A small helical protein offers an antibody an awkward mix of chemistry. Here, helix faces rich in alanine, leucine and methionine lie beside charged side chains and loops with exposed backbone. A binder must cover the nonpolar surface while finding partners for the polar groups it buries. The target is a HEAT repeat domain-containing protein from unclassified Bacillota, possibly just one domain of it, and the binder is an antibody Fv.

Target: MEHSFSPEQLRRILGSAEGRQLLALLASGGGERLRQAADAAKQGDHARAMELLRPVLNTEQAQALLRKLNG

Starting design: VH: EVQLQQSGPELVKPGASVKISCKASGYLFILDTFHWVKQSHGKSLEWVGYTWLLFGSTGYNQKFKSKATLTLDNSSRTAYMELRSLTSEDSAVYYCVREMYSRNDGNKLYWGQGTTLTVSS VL: DIKMTQSPSSMYASLGERVTITCKASQGIYNYLSWFQQKPGKSPKTLIYRSSYRMDGVPSRFSGSGSGQDYSLTISSLEYEDMGIYYCLQHYQIKLTFGAGTKLELK

This is the structural model for those sequences.
Amino acid sequence: MEHSFSPEQLRRILGSAEGRQLLALLASGGGERLRQAADAAKQGDHARAMELLRPVLNTEQAQALLRKLNG
Amino acid sequence: EVQLQQSGPELVKPGASVKISCKASGYLFILDTFHWVKQSHGKSLEWVGYTWLLFGSTGYNQKFKSKATLTLDNSSRTAYMELRSLTSEDSAVYYCVREMYSRNDGNKLYWGQGTTLTVSS
Amino acid sequence: DIKMTQSPSSMYASLGERVTITCKASQGIYNYLSWFQQKPGKSPKTLIYRSSYRMDGVPSRFSGSGSGQDYSLTISSLEYEDMGIYYCLQHYQIKLTFGAGTKLELK
Repeated sequence: MEHSFSPEQLRRILGSAEGRQLLALLASGGGERLRQAADAAKQGDHARAMELLRPVLNTEQAQALLRKLNG
Repeated sequence: EVQLQQSGPELVKPGASVKISCKASGYLFILDTFHWVKQSHGKSLEWVGYTWLLFGSTGYNQKFKSKATLTLDNSSRTAYMELRSLTSEDSAVYYCVREMYSRNDGNKLYWGQGTTLTVSS
Repeated sequence: DIKMTQSPSSMYASLGERVTITCKASQGIYNYLSWFQQKPGKSPKTLIYRSSYRMDGVPSRFSGSGSGQDYSLTISSLEYEDMGIYYCLQHYQIKLTFGAGTKLELK
């Protein structure tokens, strides 16, 4: 299975204030969690990537940001 | 209710290209993964590839790497699959599958209504 | 690739009967298994996600269970509308892989 990564698409999604705040939450602890999740995603380890991020995504702070990003 | 609206059926000649769309409605789009699935003879299911918005990544089943191009338009909430150099072997029903983030329960899978592609001379 | 072995390939059952369909993965998939139904001429409809959670609007007679490599779908009391083909799929890895399907027919 071949994977490709588009940093431009990610930057566009996170270009809003809410997106940048979510990125800051995901990068907490020096960004190691986000780096590991991105590496897992590149390898096709979908579940591992999401499980690495899920503790942060499940917080009320992240959920509020996600609702605003939706729209 | 979550809905995926796929473009209508296509009847095309061999050698042509077609671009199938899948417009998502409802909930949060940024966390979604969009998969494409080919179904031949009403039973045989084959995974074509994915686009994953959060990581900005796209990947393909090796079988479809030279056949399909997957793209995603964030502003219109629409995923696209272009199939090129069509032959009769590409005739099938193609589904988009939206894998939506679920906070505590894992991700939910929603199927589009399907797009029938018929390649005939 | 994670191979999904689904059984049986087909079955006949009577209205009101308890039906069980099984799916075995070639490796642990940590409950990232979904069950979907496809009726003739229709698009697939997901019934169960994360091995045991019902999608909204799915009748309570449908339940899923399992862990590791071994998963099952149970219909506690078969109804006429339950006829069709049932599939498992894993989404532990981003490449989706599917069981071969179980055709459920009225006896």

Every structure and binding outcome here comes from computation, not from measurement. Binder residues carry HC or LC for heavy or light chain, and residues without a prefix belong to the target. Numbering is sequential along each chain, not by an antibody scheme. Each variant is built on the running best, which is initially the starting design.

## Variant 1: HC W52F+T58A

Swap in HC W52F+T58A and the binder ends up a far weaker one, by prediction. HC Trp52, in CDR-H2, lies against Ala41, His46, Ala49 and Met50, while HC Thr58 hydrogen bonds through its backbone to Ser4. The variant has no reliable pose, so its contacts are unknown. Phenylalanine may cover too little of the tryptophan's patch, but the two mutations cannot be separated.

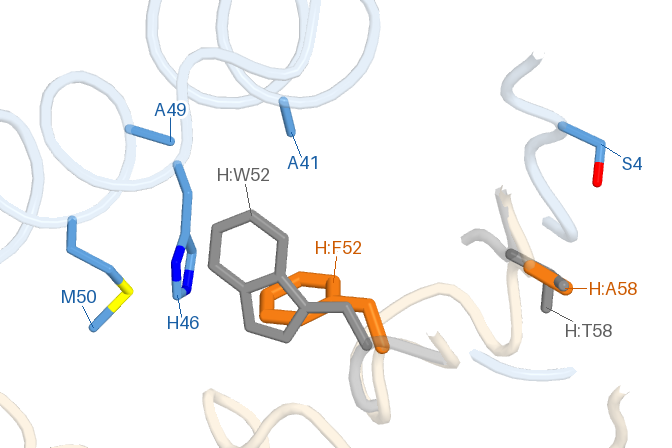
HC W52F+T58A laid onto the earlier pose near Ser4, Ala41, His46 and Met50, with old side chains gray, new ones orange and target residues blue. Each close-up shows one of several predicted models, with close polar atoms joined by dashes; the text counts only contacts that most of the models share.

## Variant 2: HC L53I + LC Y32T+Y92D

The binder bearing HC L53I + LC Y32T+Y92D is predicted to stick far worse than the running best. HC Leu53 rests on Gln9 and Ile13. Both LC tyrosines contact Ala47, and LC Tyr32, in CDR-L1, also hydrogen bonds to Glu51. No trustworthy pose emerges, though threonine is probably too short to do the same job.

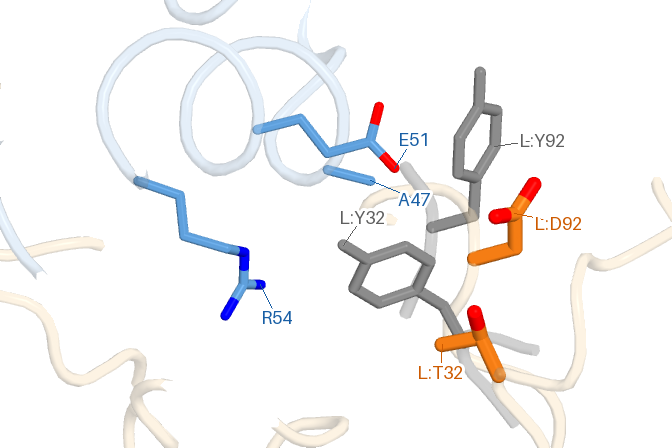
LC Y92D and Y32T with Ala47, Glu51 and Arg54.

## Variant 3: HC L28I + LC Y32D

What HC L28I + LC Y32D does to predicted binding is weaken it sharply. HC Leu28, in CDR-H1, meets Leu66, Leu69 and Asn70, and isoleucine would alter that shape. Aspartate at LC 32 would put a negative charge near Glu51, in place of a hydrogen bond donor. Repulsion is plausible, but the placement is too uncertain to confirm it.

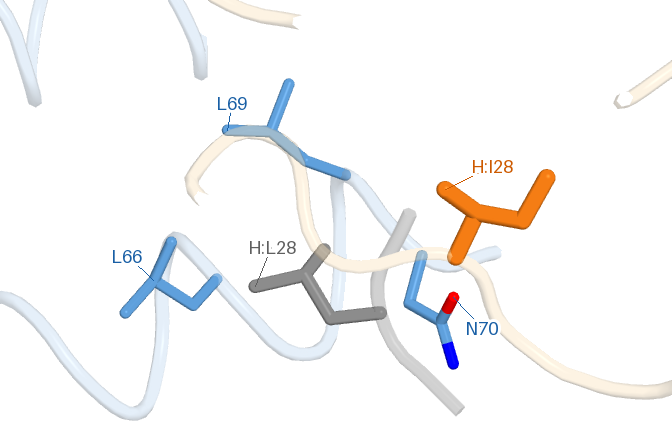
HC L28I laid onto the earlier pose beside Leu66, Leu69 and Asn70.

## Variant 4: LC K95Y

Predicted binding strength for the LC K95Y variant seems lower than for the running best. LC Lys95, in CDR-L3, leans on Met1 at the target's N-terminus. This lone mutation leaves the model unsure of the complex. A bulky ring may suit the loop poorly, although so modest a contact hardly explains the result.

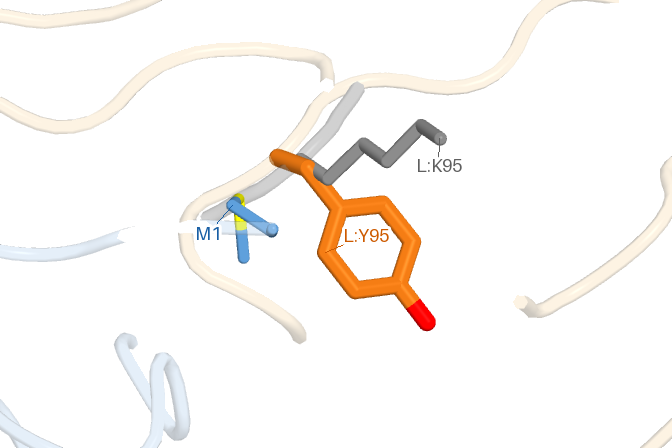
LC K95Y laid onto the earlier pose next to Met1.

## Variant 5: HC L53Y+G56Y+S102E

Swap in HC L53Y+G56Y+S102E and the model gives a weaker binder. HC Gly56 makes a backbone hydrogen bond with Ser6, and HC Ser102, in CDR-H3, makes one with Arg54. Such bonds need close approach, and tyrosines replacing HC Gly56 and HC Leu53 could crowd the start of the target's first helix. Without a dependable pose, this remains an inference.

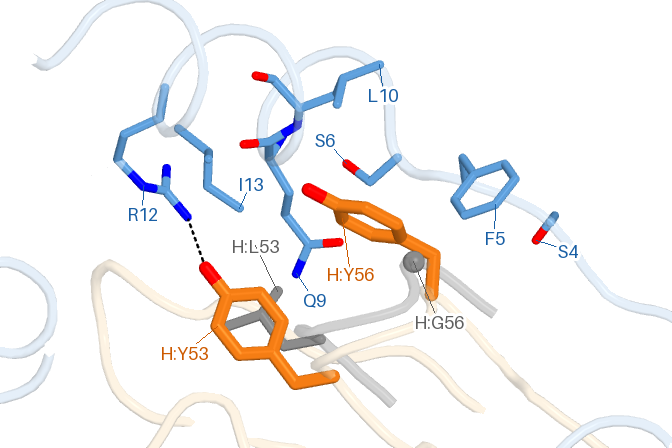
HC G56Y and L53Y with Phe5, Ser6, Gln9 and Ile13.

## Variant 6: HC G26S+Y50W+T58L

The binder bearing HC G26S+Y50W+T58L is expected to stick worse than the running best. HC Gly26 only grazes Asn70, but HC Tyr50 lies against His3 and hydrogen bonds to it, next to the backbone pairing of HC Thr58 with Ser4. Tryptophan lacks the tyrosine hydroxyl, so the hold on the N-terminal tail may suffer. The new contacts are unresolved.

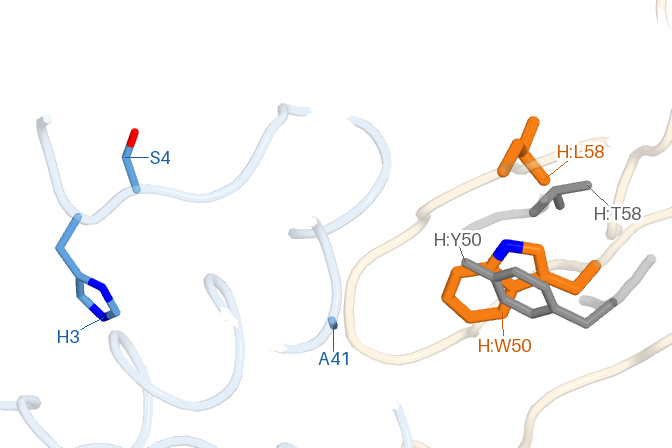
HC T58L and Y50W with His3, Ser4 and Ala41.

## Variant 7: HC Y27Q+L53E+S102D

What HC Y27Q+L53E+S102D does to binding, as modelled, is weaken it. HC Tyr27 only brushes Asn70. Aspartate at HC 102 might seem a good partner for Arg54, but glutamate at HC 53 brings charge to the nonpolar Ile13, where shedding water would be costly. No convincing pose shows whether either effect occurs.

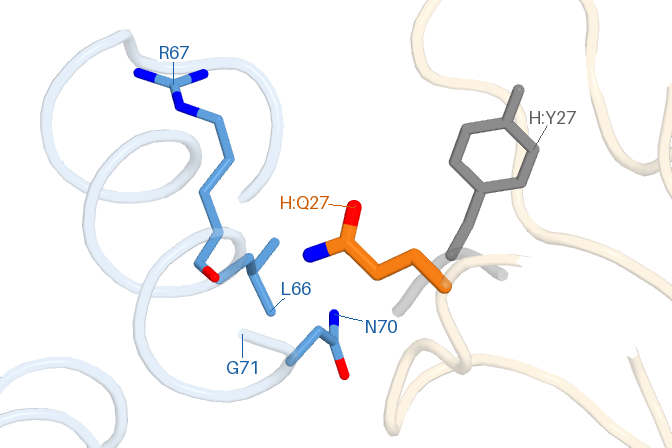
HC Y27Q with Leu66, Arg67 and Asn70.

## Variant 8: HC N107W

Computed binding strength for the HC N107W variant seems lower than for the running best. HC Asn107, in CDR-H3, sits at the edge of contact with His46, Met50 and Arg54. The variant cannot be placed with confidence, perhaps because the indole does not fit. Light contact need not mean spare room.

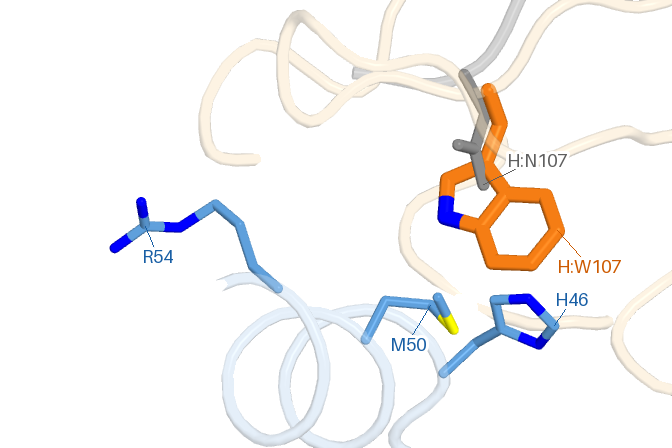
HC N107W with His46, Met50 and Arg54.

## Variant 9: HC T33P+W52S+G56R

Swap in HC T33P+W52S+G56R and the binder ends up weaker in the prediction. Proline cannot supply the hydrogen bond from HC Thr33 to His46, serine gives up the broad ring of HC Trp52, and arginine adds bulk where HC Gly56 approaches Ser6. Any of these could contribute, and the uncertain structure does not distinguish them.

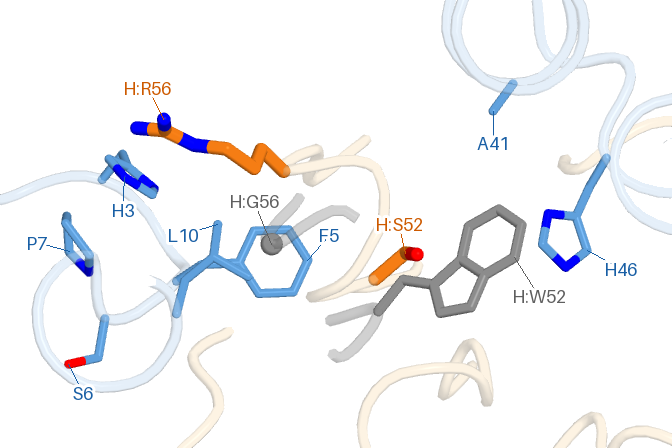
HC G56R and W52S with Phe5, Ser6, Ala41 and His46.

## Variant 10: HC W52Y

The binder bearing HC W52Y is predicted to stick far worse than the running best. This mutation stands alone, so the loss belongs to HC 52. There is no reliable pose, but the likely lesson is that aromatic character is not enough. Like phenylalanine and serine, tyrosine lacks the fused rings that span Ala41, His46, Ala49 and Met50.

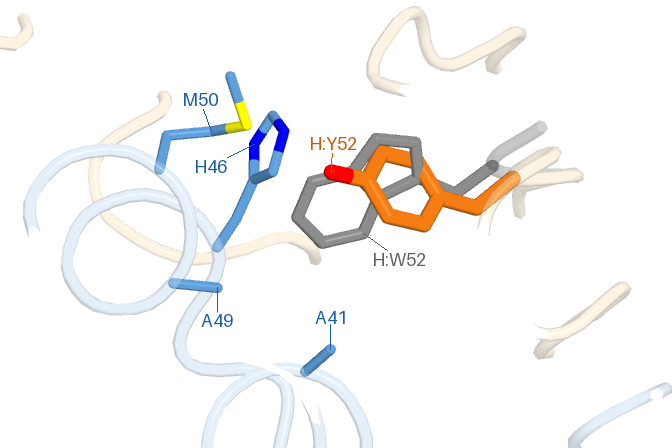
HC W52Y laid onto the earlier pose among Ala41, His46, Ala49 and Met50.

## Variant 11: HC L53K+R103M + LC Y92I

What HC L53K+R103M + LC Y92I does to computed binding is weaken it greatly. HC Arg103, in CDR-H3, hydrogen bonds with Asn58, lies against Gln63 and forms a salt bridge with Glu60, a charge pairing that methionine cannot make. Meanwhile, lysine brings charge toward Ile13, and LC 92 loses its ring beside Ala47. With no credible pose, the blame cannot be divided.

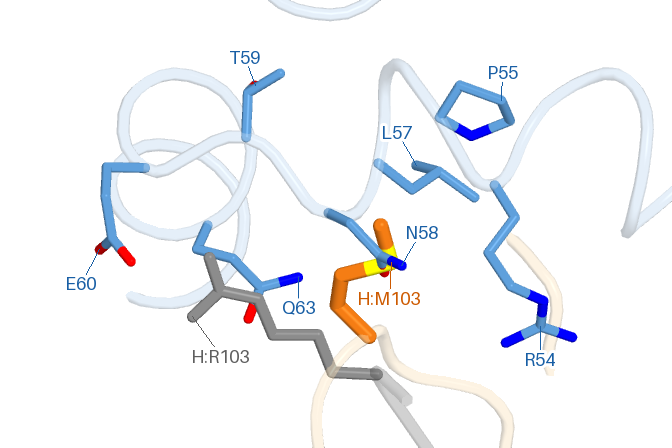
HC R103M laid onto the earlier pose near Asn58, Glu60 and Gln63.

## Variant 12: HC Y50W+G56N

Modelled binding strength for the HC Y50W+G56N variant seems lower than for the running best. The original residues hold His3 and Ser6, and the variant's contacts are again indeterminate. Tyrosine, arginine and now asparagine at HC 56 all accompany predicted losses. Glycine's small size or backbone freedom may matter, though it is never replaced alone.

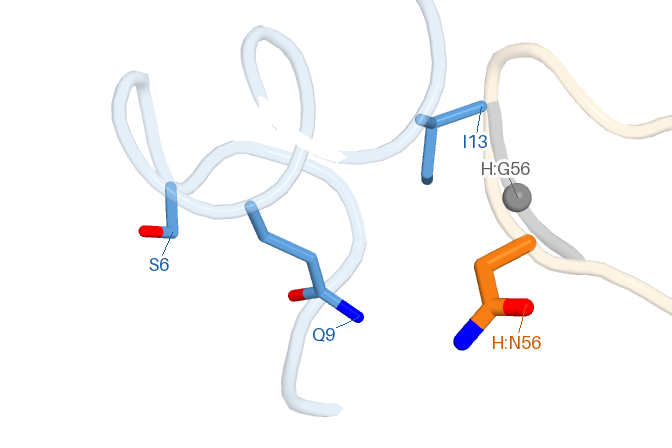
HC G56N with Ser6, Gln9 and Ile13.

## Variant 13: LC Q93R

Swap in LC Q93R and the binder ends up a stronger one, by prediction. LC Gln93, in CDR-L3, scarcely reaches the target loop running from Gly44 to His46. Arginine lies against Gly44, hydrogen bonds to the backbones of Gln43 and Gly44, and forms a salt bridge with Asp45. Its long, positive side chain appears well matched to these carbonyls and the carboxylate. Although HC Leu28 loses its packing against Asn70, this variant becomes the running best.

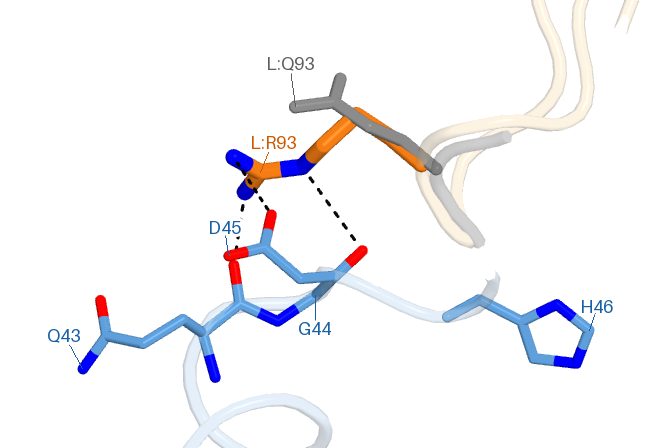
LC Q93R with Gln43, Gly44, Asp45 and His46.

## Variant 14: HC S57L + LC I94V

The binder bearing HC S57L + LC I94V is expected to stick better than the running best. HC Ser57, in CDR-H2, merely skims Ser4 and Phe5, whereas leucine settles against Ala41 and Lys42. LC Val94 keeps the isoleucine's backbone bond to Gly44 and its packing on Gly44 and His46, but not on Met1 in this model. The added nonpolar burial at HC 57 is a plausible cause, though it is not isolated. Both mutations carry forward.

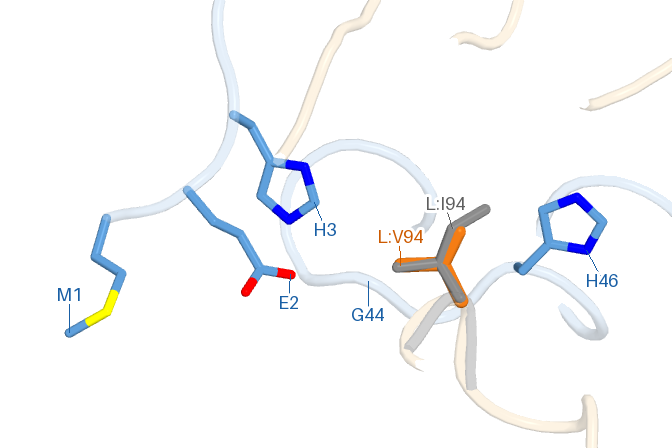
LC I94V with Met1, Gly44 and His46.

## Variant 15: HC G59P+Y101G + LC R93H

What HC G59P+Y101G + LC R93H does to predicted binding is weaken it severely. Glycine removes the HC Tyr101 side chain, which covers Met50, Arg54 and Leu57 and hydrogen bonds to Asn58. Histidine, shorter and mostly neutral, is a poor substitute for LC Arg93 at Asp45. Proline also constrains HC 59, near Glu2 and His3. The pose is too doubtful to rank these costs.

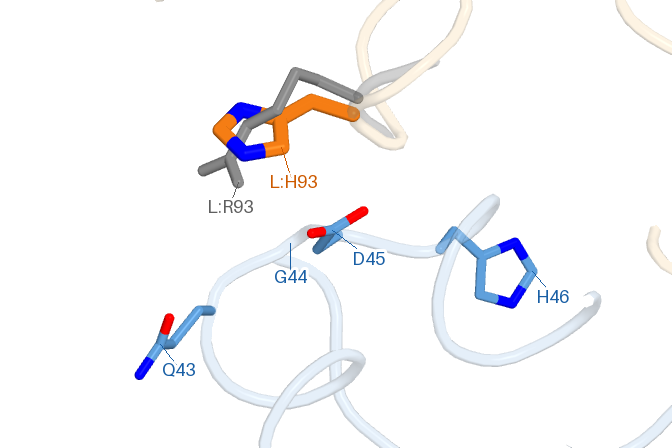
LC R93H with Gln43, Gly44, Asp45 and His46.

## Variant 16: HC W52Y+S102T + LC Y32N

Predicted binding strength for the HC W52Y+S102T + LC Y32N variant seems far lower than for the running best, and no firm pose results. HC W52Y, already costly alone in the predictions, could account for this. That leaves us little evidence about threonine beside Arg54, or about losing the contacts of LC Tyr32 with Ala47 and Glu51.

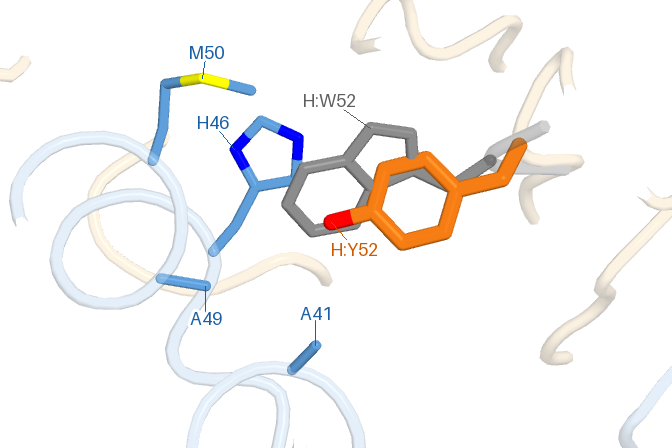
HC W52Y laid onto the earlier pose beside Ala41, His46, Ala49 and Met50.

## Variant 17: HC L31I + LC Y92T+K95P

Swap in HC L31I + LC Y92T+K95P and the model gives a stronger binder. HC Ile31, in CDR-H1, keeps the leucine's contacts with Leu57 and Leu66. LC Thr92 gives up packing on Ala47, but its backbone now hydrogen bonds with His46 as well as Ala47. Neither lysine nor proline at LC 95 holds a steady target contact here, so proline may act by shaping CDR-L3.

Elsewhere, HC Tyr50 gains packing on His46, and HC Tyr101 gains hydrogen bonds to Gln63 and the Leu57 backbone. HC Thr33 lets go of His46, and HC Trp52 of Met50. The interface seems to resettle, with no single mutation clearly responsible, and all three carry forward.

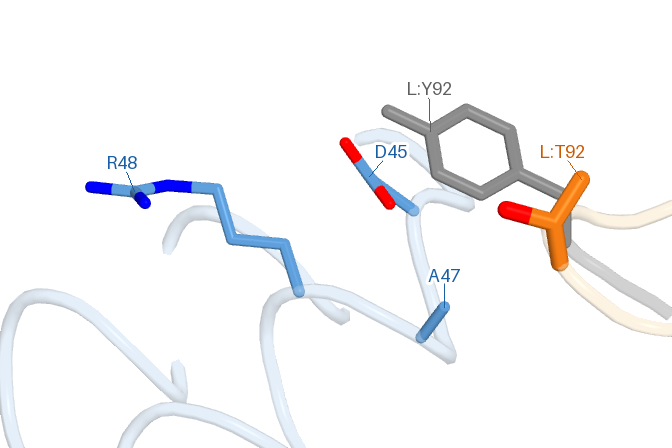
LC Y92T with Asp45, Ala47 and Arg48.

## Variant 18: HC F29L+L57D + LC T92L

The binder bearing HC F29L+L57D + LC T92L is predicted to stick worse than the running best. HC Phe29 only grazes Asn70, while its replacement reaches Leu66, and LC Leu92 preserves the backbone bonds to His46 and Ala47. However, HC Asp57 loses the leucine's packing on Ala41 and Lys42. The N-terminal tail also slips, losing the hydrogen bond from HC Tyr50 to His3 and packing at Met1 and Glu2. Packing gained at Phe5, His46 and Met50 apparently does not compensate. The aspartate is a likely, but unproven, cause.

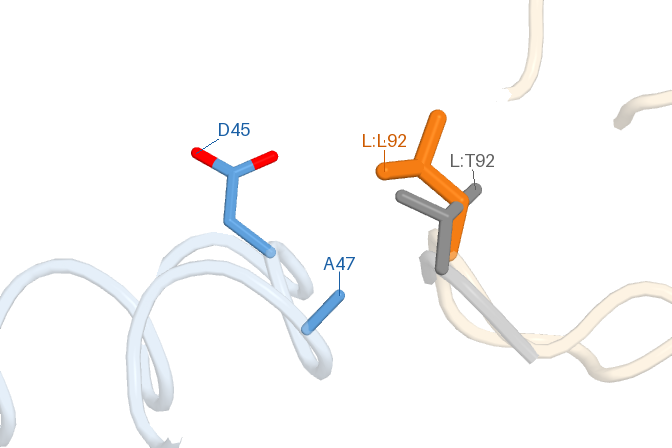
LC T92L with Asp45 and Ala47.

## What the target wants

The best design overall is variant 17, carrying HC L31I+S57L + LC Y92T+Q93R+I94V+K95P. Its predicted binding is far better than that of the starting design, and its modelled interface is moderately confident.

Final design: VH: EVQLQQSGPELVKPGASVKISCKASGYLFIIDTFHWVKQSHGKSLEWVGYTWLLFGLTGYNQKFKSKATLTLDNSSRTAYMELRSLTSEDSAVYYCVREMYSRNDGNKLYWGQGTTLTVSS VL: DIKMTQSPSSMYASLGERVTITCKASQGIYNYLSWFQQKPGKSPKTLIYRSSYRMDGVPSRFSGSGSGQDYSLTISSLEYEDMGIYYCLQHTRVPLTFGAGTKLELK

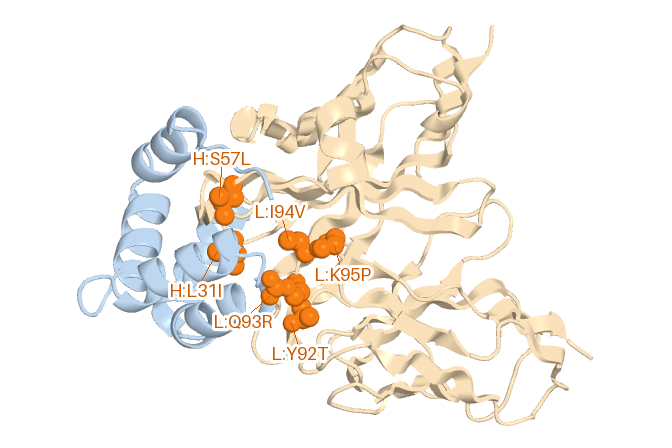
The final complex, with the target pale blue, the binder pale orange and side chains that differ from the start as orange spheres.

The predictions favor nonpolar cover for the helices. Tryptophan at HC 52, against Ala41, His46 and Ala49, has the clearest support. Around it, HC Phe55 covers Ala37, Ala38 and Leu53, HC Leu57 covers Ala41 and Lys42, and HC Leu53 meets Ile13. Farther along, HC Ile31 and HC Tyr101 share Leu57 and Leu66.

At the polar patches, they favor specific partners. Arginine at LC 93, paired with Asp45, is the one gain traced to a single mutation, and the backbones of LC Thr92 and LC Val94 bond to the same stretch of target. LC Tyr32 and LC Arg50 serve Glu51, HC Tyr50 serves His3, and HC Tyr101 and HC Arg103 engage Asn58 and Gln63.

The predictions most directly disfavor tyrosine at HC 52 or LC 95, and tryptophan at HC 107. On weaker evidence from combined mutations, they also argue against charge at HC 53 or HC 57, any side chain at HC 56, and losing the tyrosines at HC 50, HC 101 or LC 32.